# Side-chain swaps in a minibinder for a DUF2115 family protein

The target is a DUF2115 family protein from Eubacteriales, possibly a single domain of it: MKLSQLITKLKYEITPKKWELLESRDSTIKISEHNRKTLLEMKNTQITKDKEVSTDVINDLKLELETYLNKYMAEDKKDHKWIIISSLYLTYVKEMPMHPIDKLNIKVVKENNKVIYYCPFRTGEGVCKYCVCQNGVGCV

The starting design is a helical minibinder of 64 residues: MSERLREVLARLAEDGENYEVYEDVVAAAGPDPERLDALIEARGPSPKVARDIRRAWFLKVHMD

A model of the two together, with the target as the first chain:
């Protein structure tokens, strides 16, 4: 799947009415400010280098996110969509961590023309599935 | 604190033992969901209480 196809699909999962509610900060949309800003940025993002990402890889991450949210946010299923869309956009289009970099003390290191993100959710025994190696950038 | 976090914490606080389990488990787990699950399993709260603890942990760690 090309990134232009992905971003188009993600934009269409949000109805015109819900786009209006996101822009007006309507309280009926229960979304973090980080995810709200991410979705509004995505609305206006144009793909300049339309690289291809495996559709199976994208669908596997989507399924992992759904499984995680169903376990830890079971009562908030209607709000899962905001998190999933934002996370797929950040991971594949922006090549950035799903969490705010400044809020969670994510360390950014630039080495050998690569950007490496050190996520505090990564432990020696437990690895945060959603912040580790999300776009082929090393996470140590 | 978000409204959703207040609501779930109020529900946990209806039983002081459940609220104590929440505080202990979240403090020890930090941002690690696998550690959270292991600690919840060790304390053995009811399925409903375990779901509330996970939801409160998620809201605290990821959203607020």
């Amino acid at each position: 799947m090309k990134l232009s196809q992905l971003i188009t699909k993600l934009k269409y999962e949000i109805t015109p009415k819900k786009w209006e509610l996101l822009e007006s900060r309507d309280s009926t949309i229960k979304i973090s400010e980080h995810n709200r800003k991410t979705l509004l940025e995505m609305k206006n993002t144009q793909i300049t280098k339309d690289k291809e990402v495996s559709t199976d890889v994208i669908n596997d991450l989507k399924l992992e996110l759904e499984t995680y949210l169903n376990k830890y946010m079971a009562e908030d299923k209607k709000d899962h969509k905001w998190i999933i869309i934002s996370s797929l956009y950040l991971t594949y289009v922006k090549e950035m961590p799903m969490h705010p970099i400044d809020k969670l003390n994510i360390k950014v290191v630039k080495e050998n023309n690569k950007v490496i993100y050190y996520c505090p959710f990564r432990t020696g025994e437990g690895v945060c599935k959603y912040c580790v190696c999300q776009n082929g950038v090393g996470c140590v | 604190m978000s409204e959703r976090l207040r609501e779930v914490l109020a529900r946990l606080a209806e039983d002081g033992e459940n609220y104590e389990v929440y505080e202990d488990v979240v403090a020890a787990a930090g941002p690690d969901p696998e550690r959270l699950d292991a600690l919840i399993e060790a304390r053995g709260p009811s399925p409903k209480v375990a779901r509330d603890i996970r939801r409160a942990w998620f809201l605290k760690v990821h959203m607020d």

The binder's third and fourth helices cover a largely aromatic target patch around Tyr68, Tyr72 and Met73. Along its edges lie the target's charged Lys30, Lys71, Glu75 and Asp76, and the ring of its Phe121. Every structure and outcome here is computed, with nothing measured in a laboratory. Each variant is built on and compared with the current lead, initially the starting design.

## Aspartate 37 to tyrosine, arginine 55 to lysine

These swaps are predicted to weaken binding, and are dropped. Binder Asp37, in helix 3, forms a salt bridge with target Lys71 and a hydrogen bond with target Tyr72, while binder Arg55, in helix 4, pairs with target Glu75 and Asp76. The variant has no reliable placement. Tyrosine lacks the needed charge and lysine offers fewer hydrogen bonds than arginine, so either could be responsible.

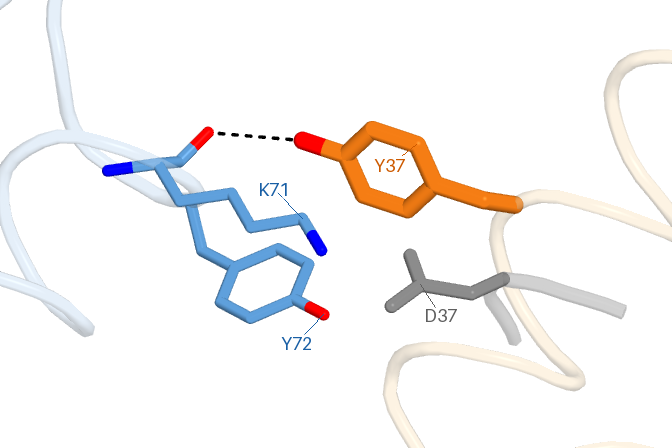
Aspartate 37 to tyrosine beside target Lys71 and Tyr72, with the old side chain gray, the new one orange and the target blue. Here and below, any dashes link polar atoms that lie close in one sampled model; the description keeps to bonds found in a majority of the models.

## Arginine 11 to asparagine, proline 33 to glutamate

The binder appears worse at binding in this model, so the lead stands. Its Arg11, in helix 1, pairs with target Glu75, and its Pro33, in helix 3, rests against target Tyr68 and Tyr72. The variant's position is uncertain, perhaps because a charged glutamate suits those rings poorly, though asparagine also gives up a salt bridge.

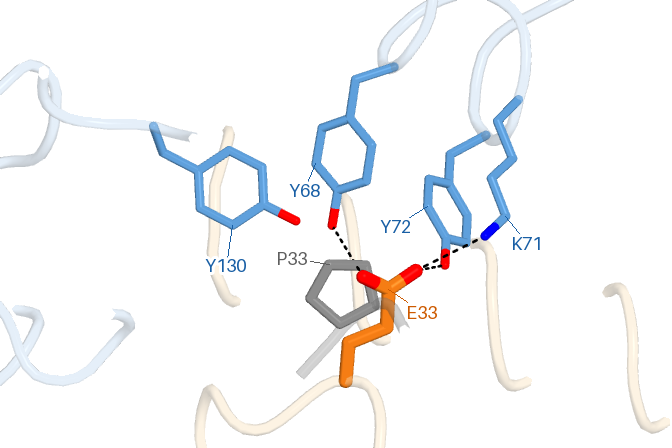
Proline 33 to glutamate near target Tyr68, Lys71 and Tyr72.

## Aspartate 32 to glutamate, leucine 36 to phenylalanine

The computed verdict is reduced binding, and neither swap stays. Binder Asp32, in a loop, only grazes target Thr123, whereas binder Leu36, in helix 3, leans on target Tyr72. No convincing complex emerges. Phenylalanine may crowd that tyrosine, but the pair does not separate the causes.

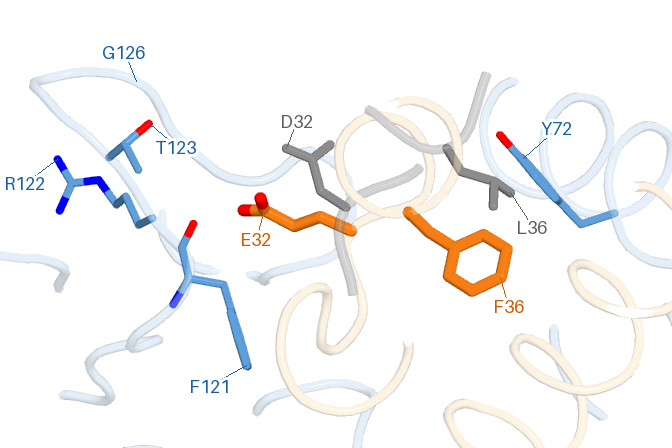
Aspartate 32 to glutamate and leucine 36 to phenylalanine, with target Tyr72, Phe121 and Thr123.

## Proline 31 to alanine, aspartate 52 to glutamate

Engagement will likely be preserved, and the lead is unchanged. Alanine gives up the contact between the binder's loop residue Pro31 and target Phe121. Binder Asp52, in helix 4, sits near the like-charged target Glu75, while glutamate there touches nothing consistently. The salt bridges from binder Arg4 and Arg11 also vanish, suggesting that they matter little.

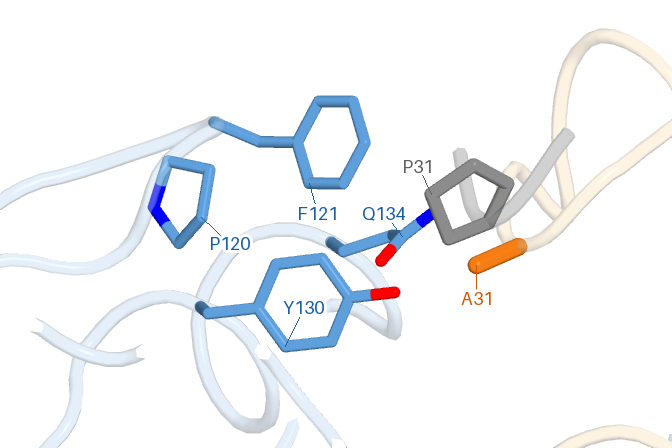
Proline 31 to alanine near target Pro120 and Phe121.

## Aspartate 32 to serine, aspartate 52 to glutamate

This pair makes little predicted difference to binding and is set aside. The binder's new serine loses the faint touch on target Thr123, and its Glu52 stays near target Glu75. Binder Arg55 and Met63 approach target Lys30, and the helix 1 salt bridges again disappear without evident cost.

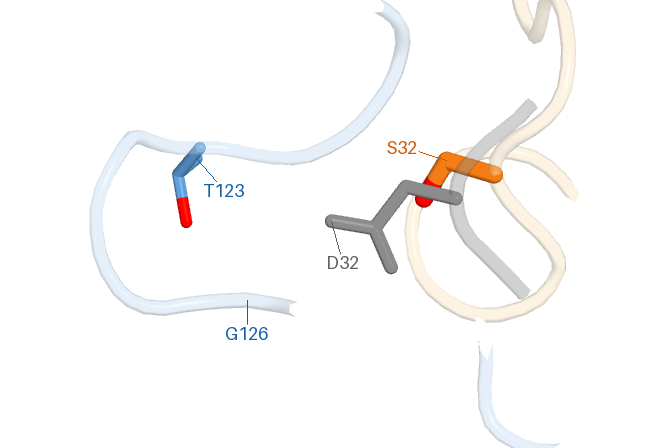
Aspartate 32 to serine beside target Thr123 and Gly126.

## Arginine 4 to tyrosine, histidine 62 to tyrosine

The model leaves the binder far better at binding, and this variant becomes the current lead. In helix 1, binder Tyr4 keeps arginine's contact with target Lys30 but forfeits its salt bridges to target Asp76 and Asp79.

The larger rearrangement is in helix 4. Binder His62 hydrogen-bonds to target Tyr68 and His99, whereas Tyr62 nestles against target Ile31, Ser32, Asn35 and Ile83, hydrogen-bonding to Asn35 and the Ser32 backbone. A ring with a polar tip plausibly suits this mix of greasy and polar groups, although the swaps share the credit.

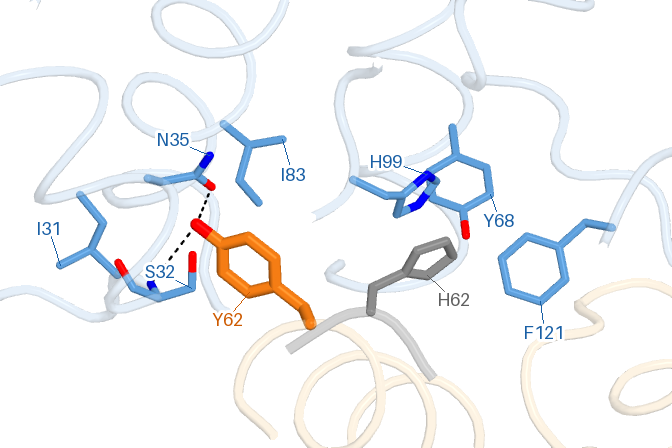
Histidine 62 to tyrosine among target Ile31, Ser32, Asn35, Tyr68, Ile83 and His99.

## Alanine 13 to serine, aspartate 52 to isoleucine

The predicted result is sharply reduced binding, so both are discarded. Binder position 13, in helix 1, has no lasting target contact either way. Isoleucine removes the like charge near target Glu75, yet neighboring binder Arg51 loses its hold on target Ala74 and Glu75. An acid at 52 may help position that arginine, or serine may destabilize helix 1.

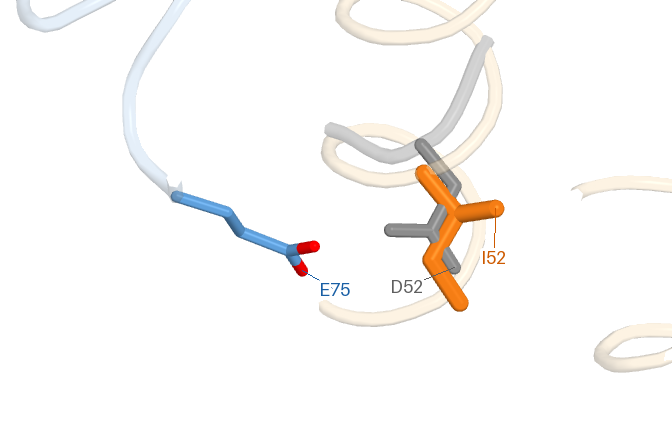
Aspartate 52 to isoleucine beside target Glu75.

## Aspartate 37 to valine, phenylalanine 58 to isoleucine

With these swaps, engagement will likely be severely impaired, and the lead holds. Binder Phe58, in helix 4, lies among target Tyr68, Leu69, Tyr72, Met73 and Ile83. The variant cannot be docked with confidence. Isoleucine probably underfills this hydrophobic center, and valine cannot reproduce binder Asp37's polar bonds to target Lys71 and Tyr72.

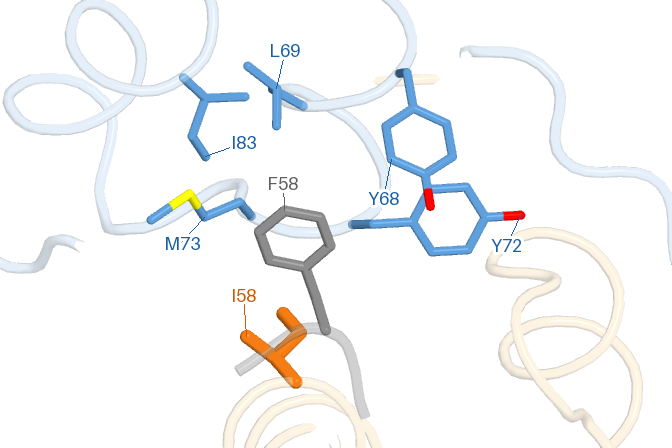
Phenylalanine 58 to isoleucine, overlaid on the earlier pose among target Tyr68, Leu69, Tyr72, Met73 and Ile83.

## Proline 31 to glutamate, aspartate 32 to leucine

These loop swaps are expected to make binding much worse and are not kept. Binder Pro31 meets target Phe121, while binder Asp32 has no regular partner. The variant finds no dependable position. Since alanine at 31 and serine at 32 are tolerated in the starting design, the trouble may be a charge beside the ring or a greasy residue in the loop.

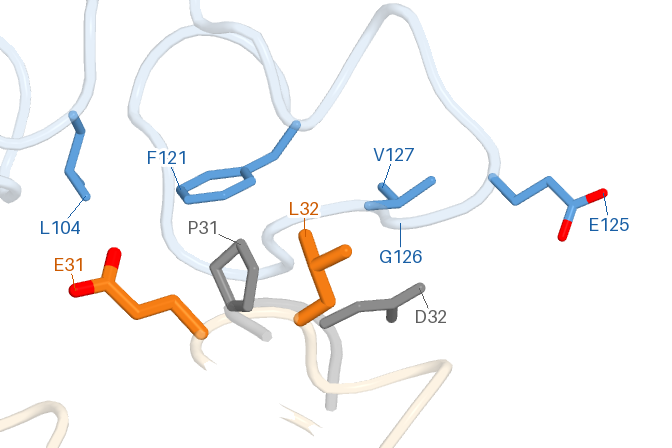
Proline 31 to glutamate and aspartate 32 to leucine, overlaid on the earlier pose near target Leu104, Phe121 and Glu125.

## Valine 21 to threonine, methionine 63 to leucine

In this model the binder appears better at binding, and both swaps join the current lead. Binder position 21, in helix 2, stays clear of the target. At the end of helix 4, binder Leu63 touches target Lys30 and Ile31 just as methionine does. The less flexible leucine may settle more readily, but the contacts do not explain the gain.

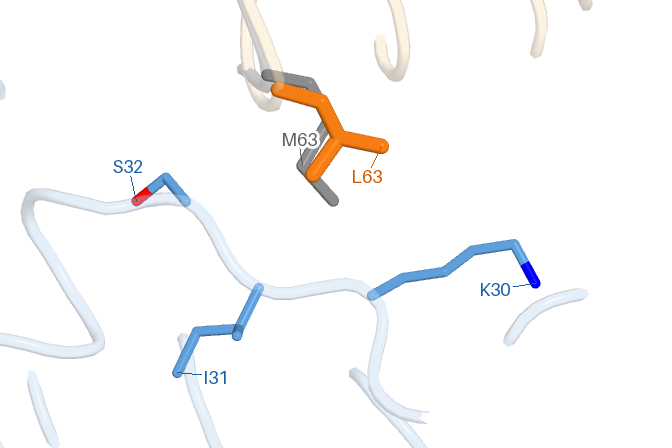
Methionine 63 to leucine beside target Lys30, Ile31 and Ser32.

## Aspartate 52 to arginine, tryptophan 57 to tyrosine

The computed verdict is greatly reduced binding, leaving the lead in place. Binder Trp57, in helix 4, presses against target Tyr72, and the variant's binding mode is unresolved. Arginine at 52 could in principle attract target Glu75, but it also adds positive charge between binder Arg51 and Arg55. The smaller ring at 57 may cover Tyr72 less well.

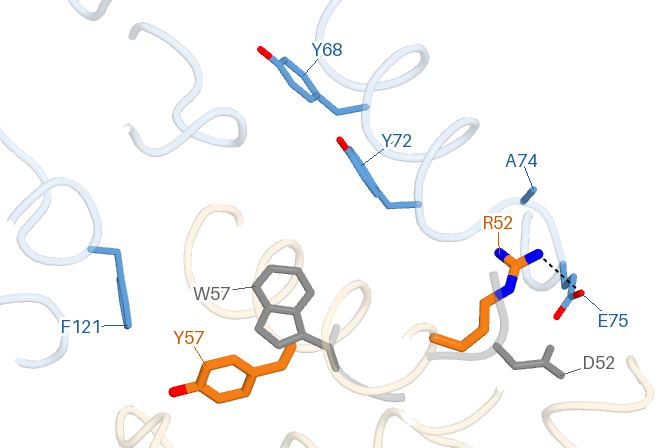
Tryptophan 57 to tyrosine and aspartate 52 to arginine, with target Tyr68, Tyr72 and Glu75.

## Tyrosine 4 to arginine, tyrosine 62 to histidine

Restoring these original residues will likely impair engagement badly, so the tyrosines remain. Binder His62 returns to target Tyr68 and His99, abandoning the hydrogen bonds to target Ser32 and Asn35, and binder Leu63 slips off target Ile31. Binder Arg4 meets target Lys30 as tyrosine does, without regaining its salt bridges. The contacts point toward position 62, though it is never changed alone.

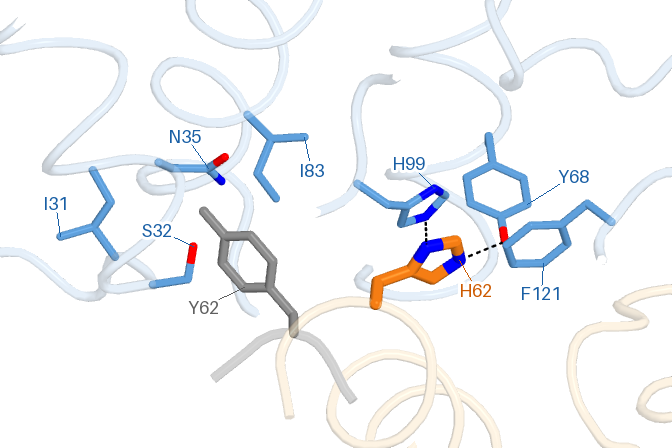
Tyrosine 62 to histidine among target Ile31, Ser32, Asn35, Tyr68 and His99.

## Proline 31 to isoleucine, valine 61 to phenylalanine

The variant is predicted to bind far more weakly and is dropped. In the lead, binder Pro31 lies against target Phe121, and the backbone of binder Val61, in helix 4, hydrogen-bonds to target Lys103. With both enlarged, no trustworthy arrangement appears, possibly because this edge has little spare room.

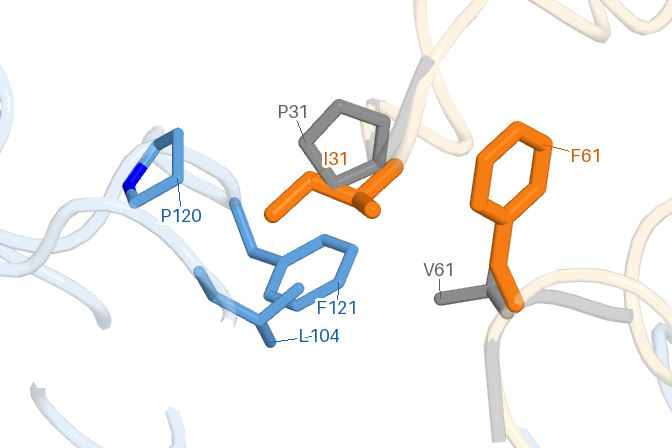
Proline 31 to isoleucine and valine 61 to phenylalanine, overlaid on the earlier pose near target Leu104, Pro120 and Phe121.

## Arginine 55 to leucine, leucine 59 to isoleucine

Modelled binding becomes much worse, and the lead stands. Binder Arg55 pairs with target Asp76 despite the nearby positive charge of target Lys30, and binder Leu59 skims target Lys30, Met73 and Asp76. The variant is not reliably placed. Leucine cannot make the salt bridge, and isoleucine, branched close to the backbone, may suit helix 4 less well.

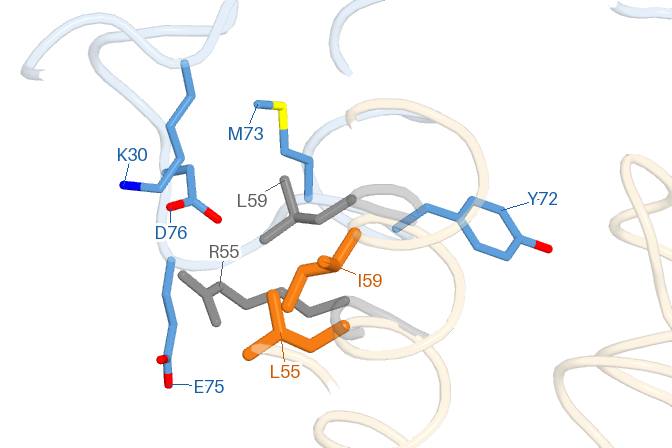
Arginine 55 to leucine and leucine 59 to isoleucine, overlaid on the earlier pose near target Lys30, Met73 and Asp76.

## Arginine 55 to tyrosine, leucine 63 to tryptophan

The prediction is a steep fall in binding, so neither swap is retained. The complex is too uncertain to show new contacts. Tyrosine removes the binder's charged partner for target Asp76, and tryptophan may be too bulky where binder Leu63 meets target Lys30 and Ile31.

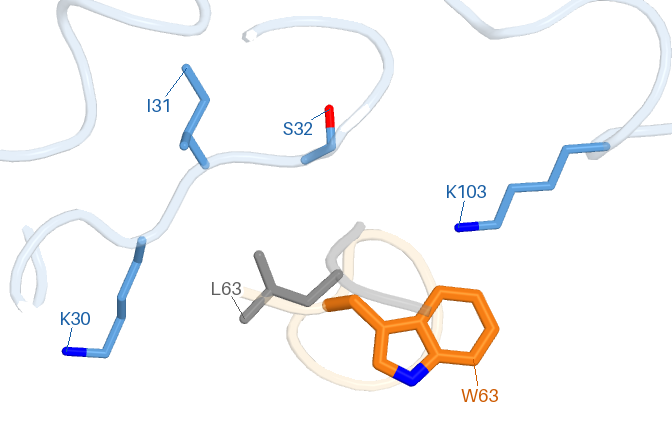
Leucine 63 to tryptophan, overlaid on the earlier pose near target Lys30, Ile31 and Lys103.

## Proline 33 to isoleucine, arginine 54 to tryptophan

Engagement will likely be heavily impaired, and this pair is set aside. Binder Arg54, in helix 4, lies along target Lys71 and Tyr72, beside the tyrosine pair that binder Pro33 touches. Although tryptophan removes a like charge, the variant has no settled position. Both replacements may fit poorly around target Tyr72.

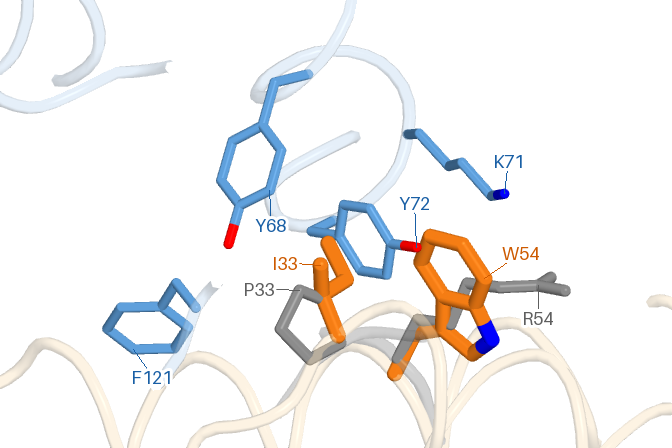
Arginine 54 to tryptophan and proline 33 to isoleucine, overlaid on the earlier pose near target Tyr68, Lys71 and Tyr72.

## Arginine 55 to tyrosine, leucine 63 to asparagine

These swaps are expected to weaken binding greatly and are discarded. No firm placement results. Asparagine offers target Ile31 little hydrophobic surface, and tyrosine again forfeits the salt bridge to target Asp76. Every variant lacking binder Arg55 fares worse, which suggests that it matters, though another swap always accompanies it.

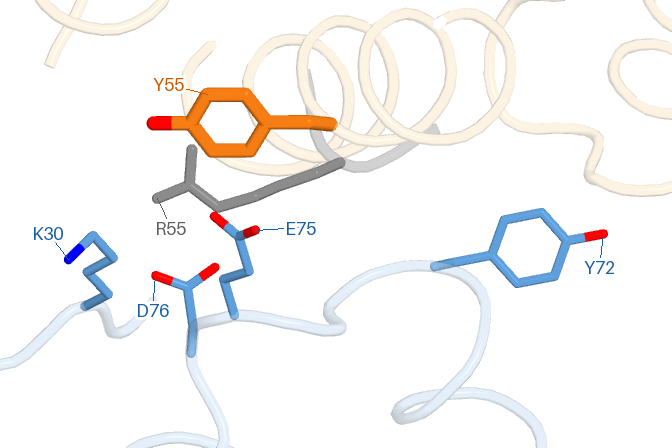
Arginine 55 to tyrosine, overlaid on the earlier pose near target Lys30, Glu75 and Asp76.

## Proline 33 to lysine, arginine 54 to leucine

The binder appears far worse at binding in the model, so the lead is unchanged. Its position is again doubtful. Leucine may not match binder Arg54's reach along target Lys71 and Tyr72. With acidic, hydrophobic and basic replacements at 33 all in weaker variants, proline's compact, rigid ring may be what suits target Tyr68 and Tyr72.

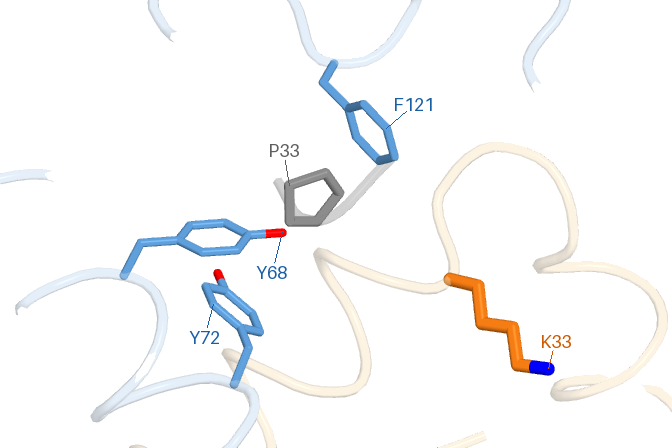
Proline 33 to lysine, overlaid on the earlier pose near target Tyr68, Tyr72 and Phe121.

## Glutamate 3 to proline, glutamate 14 to arginine

The computed verdict is improved binding, and this variant becomes the current lead. Both binder positions lie in helix 1, without sustained target contact before or after. Binder Leu59 now sits more firmly against target Met73. Altered charge or helix shape could contribute, but no direct contact explains the result.

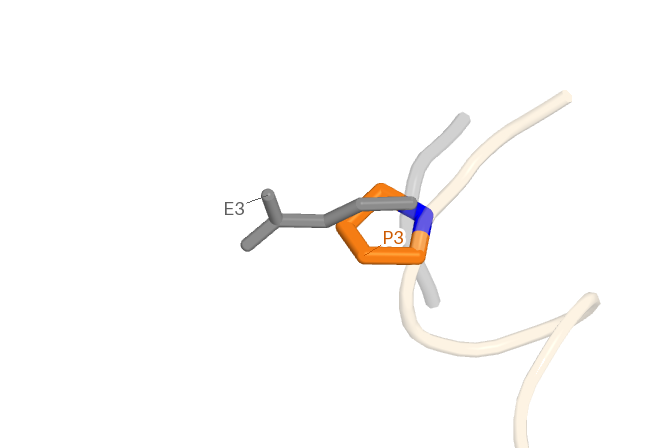
Glutamate 3 to proline, with no target residue close enough to be drawn.

## The resulting design

The best design carries Pro3, Tyr4, Arg14, Thr21, Tyr62 and Leu63. It is predicted to bind far better than the start, with a confidently modelled interface.

Its sequence is: MSPYLREVLARLARDGENYETYEDVVAAAGPDPERLDALIEARGPSPKVARDIRRAWFLKVYLD

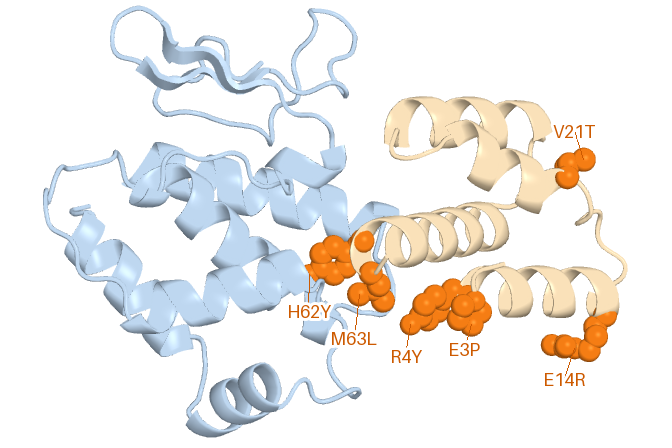
The whole final complex, with the target pale blue, the binder pale orange and side chains that differ from the start as orange spheres.

## What this target wants

Since the swaps come in pairs, preferences at single positions are inferences. The predictions favor a hydrophobic center, with binder Phe58 filling the patch from target Tyr68 to Ile83, and binder Pro33, Arg54 and Trp57 surrounding target Tyr72. They also favor tyrosine at binder position 62, whose hydroxyl can reach target Ser32 and Asn35, together with binder Tyr4 against target Lys30 and a medium-sized hydrophobic residue at 63 against target Ile31.

At the rim, the favored charge pairs are binder Asp37 with target Lys71, binder Arg51 with target Glu75, and binder Arg55 with target Asp76. The helix 1 salt bridges look dispensable.

The predictions argue against shrinking the binder's aromatics at 57 and 58, replacing its Pro33 or Arg55, or adding bulk at 31, 61 and 63. Nearby like charges are not necessarily flaws to repair: the variants that remove them at binder positions 52, 54 and 55 are all predicted to bind worse.